# Substitutions in a nanobody against a Larkinella arboricola lipocalin-like protein

The target is a lipocalin-like protein from Larkinella arboricola, possibly a single domain of it: MRDIDFINRQYEVSYNIDSTKGMDSARIAGLLNAKTVLNFLEGGQGTVHTQWGMVSKDSSFNWKLQEDQLVINDQSYTVEKLFKGYKLKSDAEMLIFRQQP

The starting nanobody, numbered sequentially along its chain, is: QVQLVESGGGLAQAGGSLRLSCAASGRTSYIEAVAWFRQPPGKEREFVAAGIWSDGSTYYADSVKGRFTISRDNAKNTVYLQMNSLKPEDTAVYYCAALAPSENSPILYEVYWGQGTQVTVSS

A model of the two together, with the target as the first chain:
């Protein structure tokens, strides 16, 4: 896993302990949950865009690859490659990165 | 965690006015935005109005522009929805919602919902 595997790529991110919730409720009530998209940039930088209906928030994050882990703002994740994204696991949470079209 | 409680709903006549309140408690200093949604009988929940906490920007659904006004009192952590020129079509359960950082993720935001307050507008 290398920096170039992330740079200039965008991922929709979810925190999902129960993936079946996200499939039906989020589609019907798209304004009920915020949508977060990450853009990984060079130099260990990244941007976050969060959209909630007509409301948006832009912020930033830092990242690095450290051995077999992806570190985001000091939080380390083990990374499992999926068909079109990644599954990230830490001690506290699991995130799903879905590659944007 | 953010907790939201709506109040001010009730019965109104067409052409009348109501003011809804949304009182926020908990980790309110991190709220980015507060919005009002409504669920009319037999319909899906729909957007009504929103306010951005940091810069004061506001947004309205077309169906309420010029009739409804969102405002806030930062000292009370309370957001208001002033509803004027009410129509029977405004009958719904009104919900406030807040966008704030997730406690479980360094990069995710969550939407926190109130329990709703009923507004009924009769002809």
């Amino acid at each position: 896993m290398r920096d170039i595997d992330f740079i200039n790529r965008q991922y929709e991110v979810s925190y999902n302990i129960d993936s079946t919730k996200g499939m039906d409720s989020a589609r019907i009530a798209g304004l009920l949950n915020a949508k977060t998209v990450l853009n990984f940039l060079e130099g260990g930088q990244g941007t976050v865009h969060t959209q909630w209906g007509m409301v948006s928030k832009d912020s930033s994050f830092n990242w690095k690859l450290q051995e077999d882990q992806l570190v985001i703002n000091d939080q380390s994740y083990t990374v499992e490659k999926l068909f079109k994204g990644y599954k990230l696991k830490s001690d506290a949470e699991m995130l799903i990165f879905r590659q944007q079209p | 965690q953010v907790q939201l409680v709506e109040s001010g709903g009730g019965l109104a006549q067409a052409g009348g006015s109501l003011r809804l309140s949304c009182a926020a408690s908990g980790r309110t200093s991190y709220i980015e935005a507060v919005a009002w949604f409504r669920q009319p009988p037999g319909k899906e929940r729909e957007f009504v109005a929103a306010g951005i906490w940091s810069d004061g920007s506001t947004y309205y659904a077309d169906s309420v522009k010029g009739r409804f006004t969102i405002s806030r009192d930062n000292a009370k952590n309370t957001v208001y929805l002033q509803m004027n020129s009410l129509k029977p079509e405004d009958t719904a359960v009104y919900y406030c919602a807040a966008l704030a950082p997730s406690e479980n993720s360094p990069i995710l935001y969550e939407v926190y919902w109130g329990q709703g307050t009923q507004v009924t507008v009769s002809s």

Every structure and binding outcome here is computed, and none is measured.

## Y59N and L99P

Against the running best, for now the starting design, the Y59N and L99P mutant likely loses on binding by a wide margin. Before the change, binder Y59 in CDR2 rests on target M54, and binder L99 in CDR3 lies against target W52. The mutant cannot be placed reliably on the target, so its contacts are unknown. Asparagine offers less nonpolar surface than tyrosine, and proline restricts the backbone, so either could be responsible. Neither is kept.

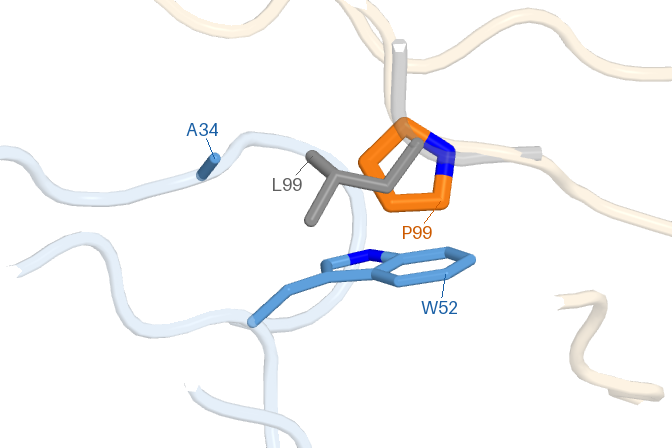
L99P near target A34 and W52, with the mutant overlaid on the earlier pose, the old side chain gray, the new one orange and target residues blue. Only one of the repeated predictions is pictured each time, with dashes for its possible hydrogen bonds; the discussion ignores those that don't recur across predictions.

## E32Y and N104R

Carrying E32Y and N104R, the binder is predicted to attach more firmly. In CDR1, binder E32 forms a salt bridge with target K57. Tyrosine gives up that pairing but lies against target V55 and K57 and hydrogen-bonds to the backbone of target S56. In CDR3, binder N104 only grazes target Y15 and E93, whereas arginine settles against Y15.

Both new side chains offer more surface for packing, which may explain the gain, though this mutant cannot divide the credit. Both enter the running best.

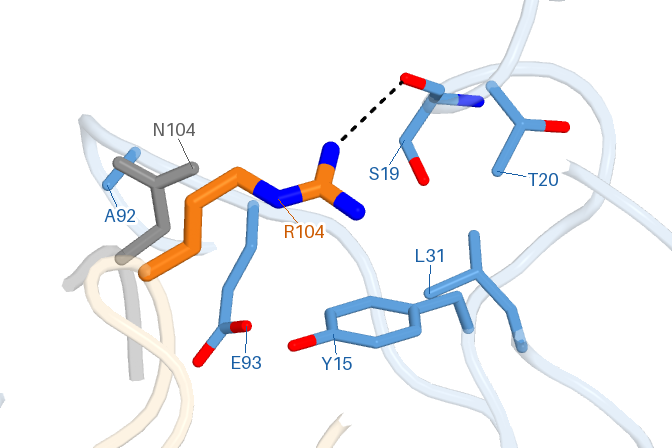
N104R with target Y15, S19, T20, L31, A92 and E93.

## S105A

Of the two, the running best and the S105A mutant, the better predicted binder is the mutant. Serine at this CDR3 position makes only glancing contact with target Y15, Y77, E93 and L95. Alanine sits against E93 and L95, while binder I107 gains contact with target V48 and binder L108 with target S14.

A hydroxyl is costly to bury without a good partner, so removing it plausibly lets this stretch of the loop seat more closely. S105A is carried forward.

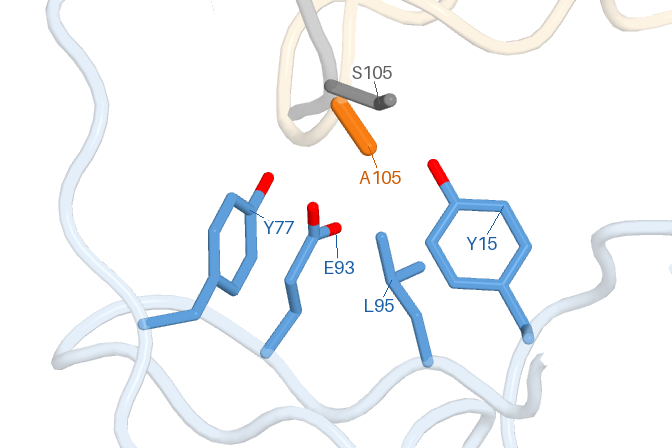
S105A with target Y15, Y77, E93 and L95.

## Y59I and Y112I

The short version for Y59I with Y112I is better predicted binding. Binder Y59 by now touches target M54 and V55, and isoleucine keeps only M54, a natural partner for an aliphatic side chain. Binder position 112 in CDR3 has no lasting target contact as either residue. Elsewhere, binder S102 gains packing on target Y15, binder E110 loses it, and binder A105 leaves target L95.

These contacts do not clearly explain the gain. Both substitutions join the running best.

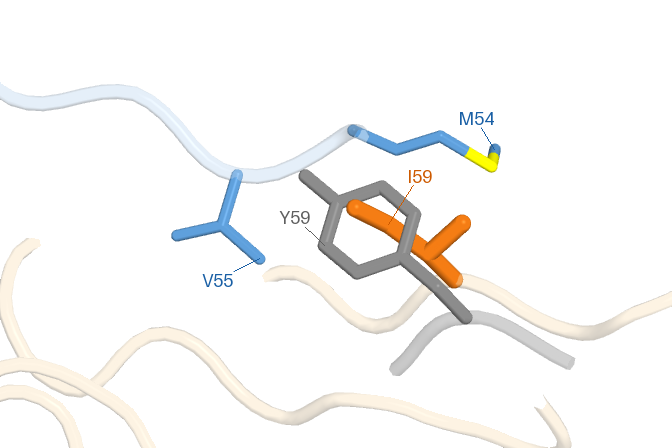
Y59I with target M54 and V55.

## L99R

Against the running best, L99R likely loses heavily on binding. Leucine at this CDR3 position presses on the indole ring of target W52, and with arginine no dependable arrangement of the complex emerges. Arginine can stack on tryptophan in other settings, but here it may bring too long a side chain, and a charge, into a snug nonpolar site. This substitution stands alone, so the loss traces to position 99. Leucine stays.

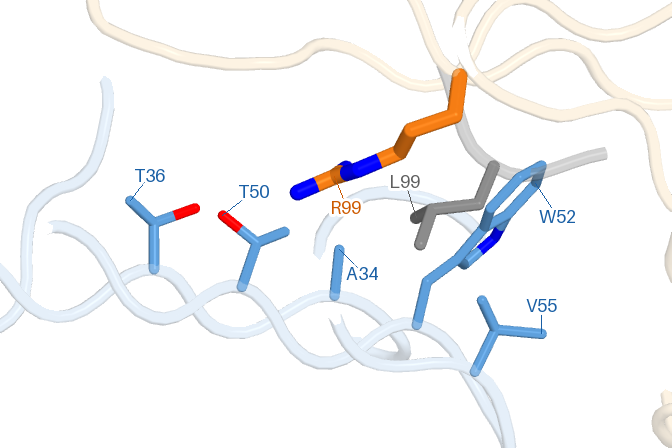
L99R with target A34, T36, T50, W52 and V55.

## I59Y and L99R

Carrying I59Y and L99R, the binder is expected to attach far less firmly. The substitutions replace binder I59, which contacts target M54, and binder L99, which contacts target W52. Again the position of the binder is too uncertain to assign new contacts. L99R is enough for such a loss by itself, and restoring the original tyrosine at 59 does not rescue it. The running best is unchanged.

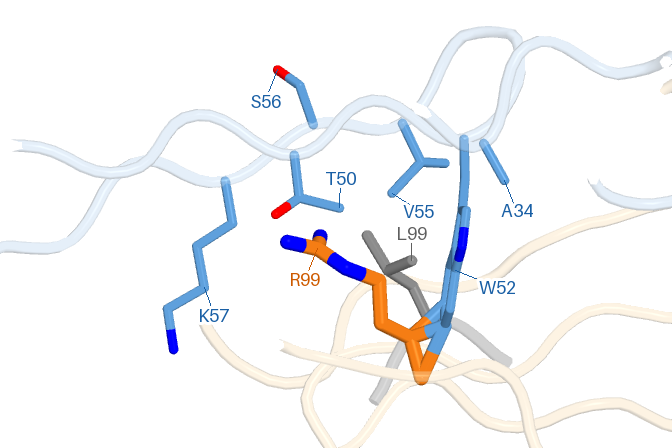
L99R with target A34, T50, W52, V55, S56 and K57.

## L99R and V111E

Between the running best and the L99R and V111E mutant, the better predicted binder is the running best, by a long way. Binder V111 in CDR3 shares target W52 with L99, touches target N33, and forms a backbone-to-backbone hydrogen bond with target G30. The mutant puts opposite charges in place of these nonpolar residues and yields no trustworthy complex. Nothing suggests that the charges compensate for each other, and both substitutions are dropped.

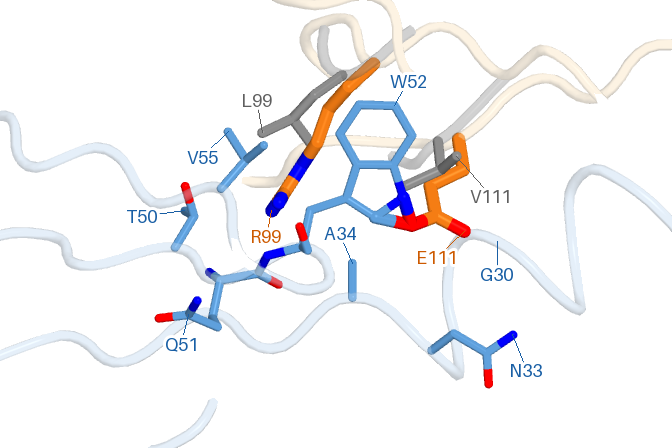
V111E and L99R with target G30, N33, A34, T50, W52 and V55.

## V111E

For V111E alone, the short version is worse predicted binding. Glutamate still lies against target N33 and W52 and hydrogen-bonds to both, as well as to the backbone of target A34. However, the backbone bond to target G30 is gone. Binder S102 also loses its packing on target Y15, and binder R104 its bond to the backbone of target S19.

New hydrogen bonds do not guarantee a gain. Here they probably fail to repay the cost of stripping water from a carboxylate and disturbing the loop. Valine stays.

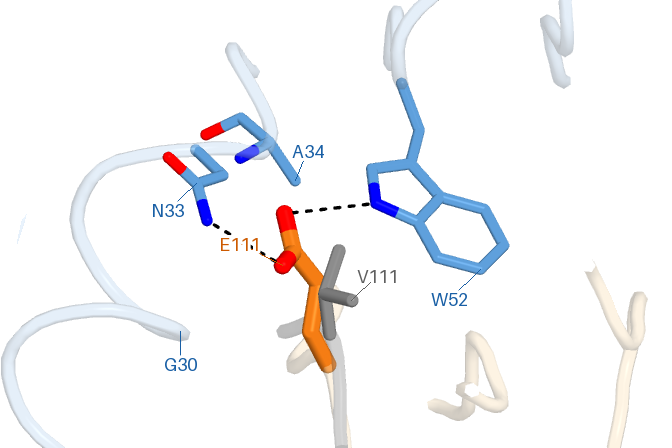
V111E with target G30, N33, A34 and W52.

## I59Y and A105S

Against the running best, the double reversion I59Y and A105S likely loses on binding. Binder position 59 contacts target M54 either way, and binder A33 picks up target V55. Binder A105 nestles against target Y15 and E93, with a backbone hydrogen bond to Y15, while serine merely brushes them.

The contacts of binder I107 with target V48 and binder L108 with target S14, which arrived with S105A, disappear, as does the packing of binder S102 on Y15. This pattern implicates the serine, although I59Y may contribute. Neither reversion is kept.

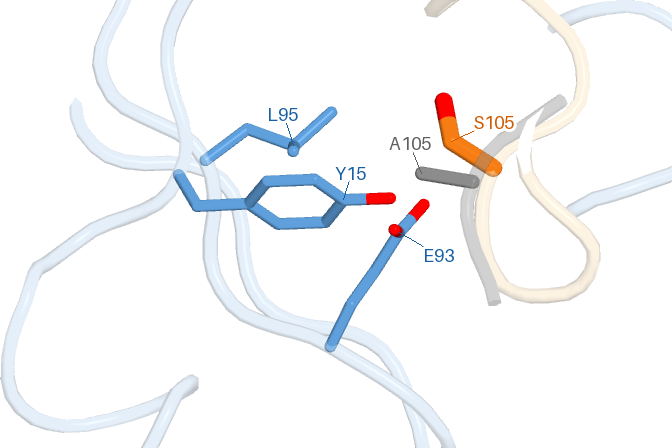
A105S with target Y15, E93 and L95.

## Y32E and V111E

Carrying Y32E and V111E, the binder is predicted to attach much less firmly. Binder E32 recovers the salt bridge with target K57 but lacks tyrosine's contacts with target V55 and the S56 backbone. Binder E111 hydrogen-bonds to target W52 and lacks valine's backbone bond to target G30. Binder R104 also lets go of target S19, and binder Y109 of K57.

The loss is larger than for V111E alone, suggesting that the reversion at 32 has its own cost. Both are discarded.

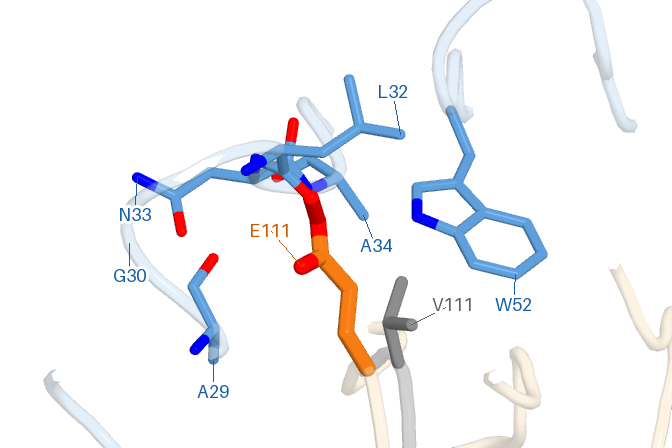
V111E with target A29, G30, L32, N33, A34 and W52.

## I59Y and V111E

Of the running best and the I59Y and V111E mutant, the better predicted binder is the running best. At binder position 59, tyrosine touches target V55 where isoleucine touches M54. Binder E111 again trades the backbone bond with target G30 for hydrogen bonds to target N33 and W52, and binder S102 loses its packing on target Y15. The result resembles V111E alone, so it says little about position 59. Neither substitution is adopted.

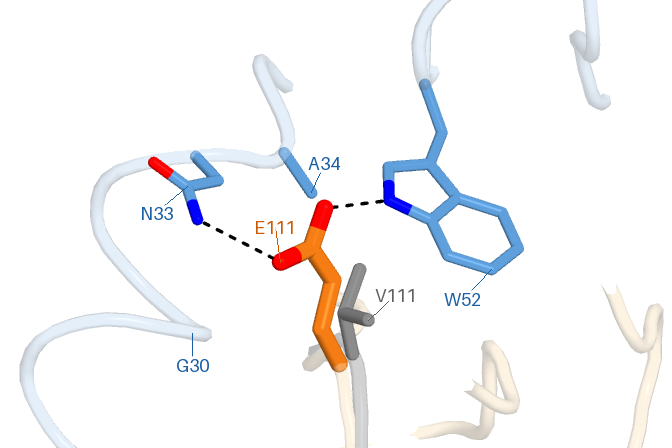
V111E with target G30, N33, A34 and W52.

## S54D and V111E

The short version for S54D with V111E is that binding is predicted to be weaker. Binder position 54 in CDR2 makes no consistent contact with the target as serine or as aspartate. Binder E111 bonds to target N33 and W52 as before, at the expense of the backbone bond to target G30, and the packing of binder S102 on target Y15 is again lost. V111E seems sufficient to explain the outcome, and the running best stands.

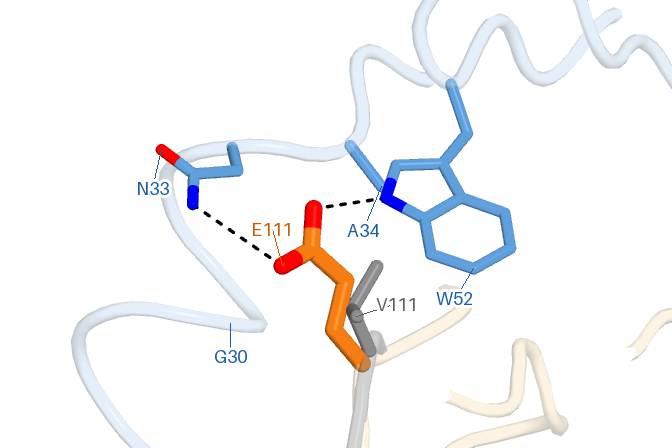
V111E with target G30, N33, A34 and W52.

## Y32E and I107F

Against the running best, Y32E with I107F likely loses badly on binding. Binder I107 in CDR3 occupies a hydrophobic patch formed by target L38, V48 and F61. Phenylalanine keeps these partners and reaches target I72, but the binder as a whole sits differently. Binder E32 now contacts and hydrogen-bonds to target W52 while pairing with target K57, and tyrosine's contacts with target V55 and S56 are lost.

The larger ring may fit only if the binder shifts, though the two effects are not separated here. Neither substitution is kept.

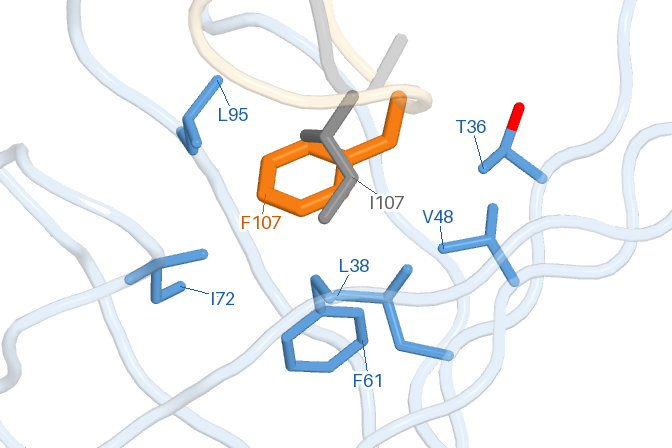
I107F with target T36, L38, V48, F61, I72 and L95.

## S102L and E110Y

Carrying S102L and E110Y, both in CDR3, the binder is expected to attach less firmly. Binder S102 hydrogen-bonds to target Y15, and leucine exchanges that bond for packing across target Y15, M23 and L31. Binder E110 forms a salt bridge with target R27, whereas tyrosine simply lies along target R27, G30 and L31. Binder E103 takes over the salt bridge, and binder R104 loses its bond to target S19.

Extra hydrophobic contact apparently fails to make up for the polar interactions given up, though either substitution could dominate. Both are dropped.

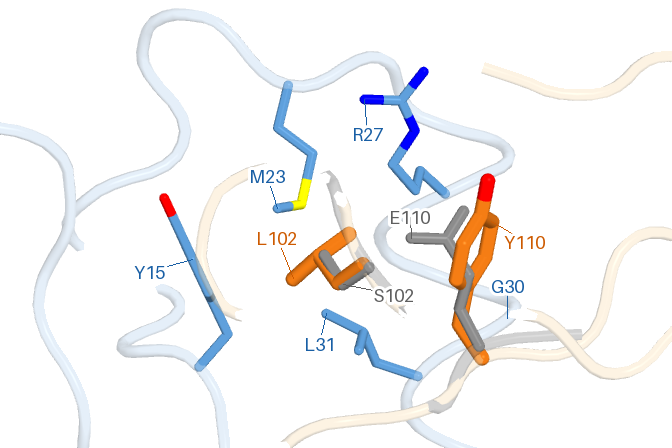
S102L and E110Y with target Y15, M23, R27, G30 and L31.

## A97F and V111I

Between the running best and the A97F and V111I mutant, the running best is by far the better predicted binder. Binder A97, at the base of CDR3, touches target W52, yet the much larger phenylalanine makes no stable target contact. Binder I111 touches target G30 and W52 but loses target N33 and the G30 backbone bond. Binder A35 and F37 both lose W52, while binder Y109 shifts onto it from target T50.

The added bulk probably crowds the tryptophan out of its pocket on the binder. Neither substitution is retained.

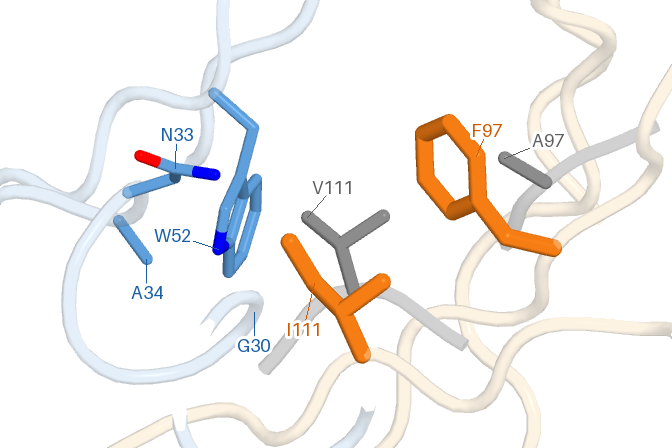
V111I and A97F with target G30, N33, A34 and W52.

## Y32E

For Y32E alone, the short version is worse predicted binding. Glutamate keeps contact with target K57 and regains the salt bridge, but gives up target V55 and the hydrogen bond to the S56 backbone. With no other contacts changing, this isolates the predicted advantage of tyrosine, whose fit along the target strand appears worth more than the charge pair. The drop is milder than with Y32E and I107F together, suggesting that phenylalanine adds a penalty there. Tyrosine stays.

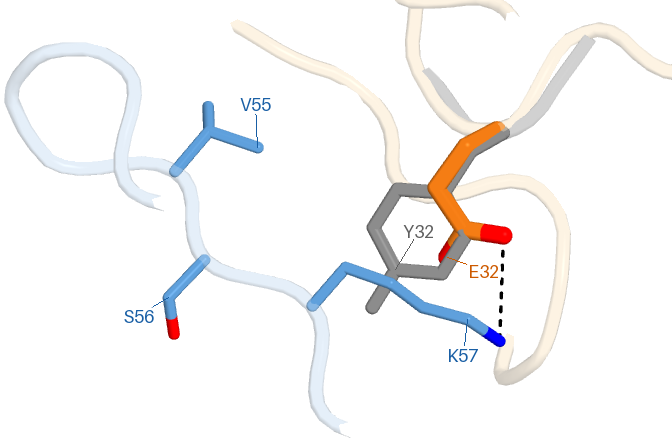
Y32E with target V55, S56 and K57.

## A105K and L108P

Against the running best, A105K with L108P likely loses on binding by a large margin. Binder A105 fits closely against target Y15 and E93, and binder L108 spans target V13, S14, Y15 and T36. No reliable complex is obtained for the mutant. Lysine could in principle pair with E93 but may lack room, while proline removes leucine's reach and constrains CDR3. Either could account for the loss, and neither is kept.

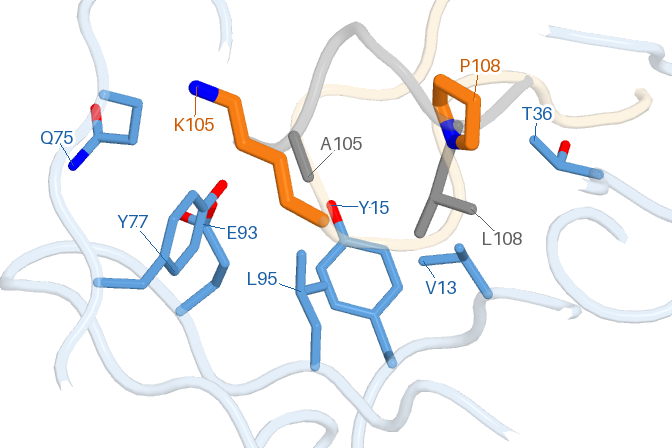
A105K and L108P overlaid on the earlier pose, with target V13, Y15, T36, Q75, Y77, E93 and L95.

## The resulting design

The overall best carries E32Y, Y59I, N104R, S105A and Y112I. It is predicted to bind far better than the starting design, with moderate confidence in the modelled interface.

Its sequence is: QVQLVESGGGLAQAGGSLRLSCAASGRTSYIYAVAWFRQPPGKEREFVAAGIWSDGSTIYADSVKGRFTISRDNAKNTVYLQMNSLKPEDTAVYYCAALAPSERAPILYEVIWGQGTQVTVSS

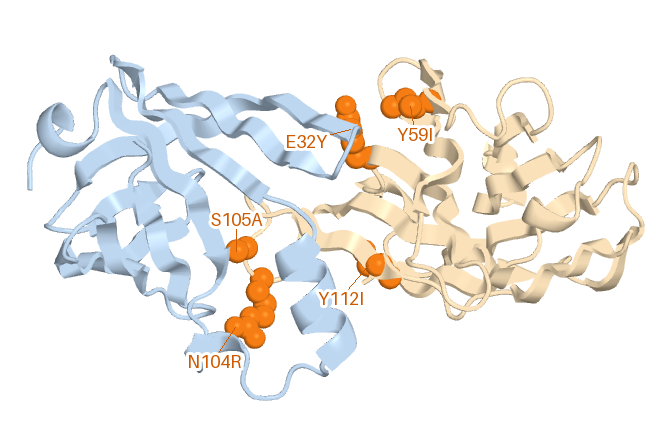
The whole final complex, with the target pale blue, the binder pale orange and the side chains that differ from the start as orange spheres.

## What this target wants from a binder

The predictions favor a close, nonpolar pocket around target W52, built from binder A35, F37, A97, L99 and V111. Arginine at 99 and glutamate at 111 each weaken predicted binding on their own, and enlarging 97 and 111 together does too. Valine at 111 also preserves the backbone bond to target G30.

Along the neighboring target residues M54 to K57, tyrosine is favored over glutamate at binder position 32. Binder F47 and I59 supply hydrophobic contact with M54, and binder Y109 covers target T50 and K57. The benefits of I59, I112 and R104 are never isolated.

Around target Y15, the favored CDR3 has a small nonpolar residue at 105, followed by aliphatic I107 against target L38, V48 and F61 and L108 against target V13 to Y15 and T36. Polar contacts complete the interface: binder S102 with target Y15, binder R104 with the target S19 and A92 backbones, binder E110 with target R27, and binder W113 with target N33.

Overall, the predictions favor keeping charge and extra bulk out of the W52 pocket, and they give no support to proline at 99 or 108. They also favor side chains that fit without displacing their neighbors, since several mutants gain contacts locally and still lose predicted binding.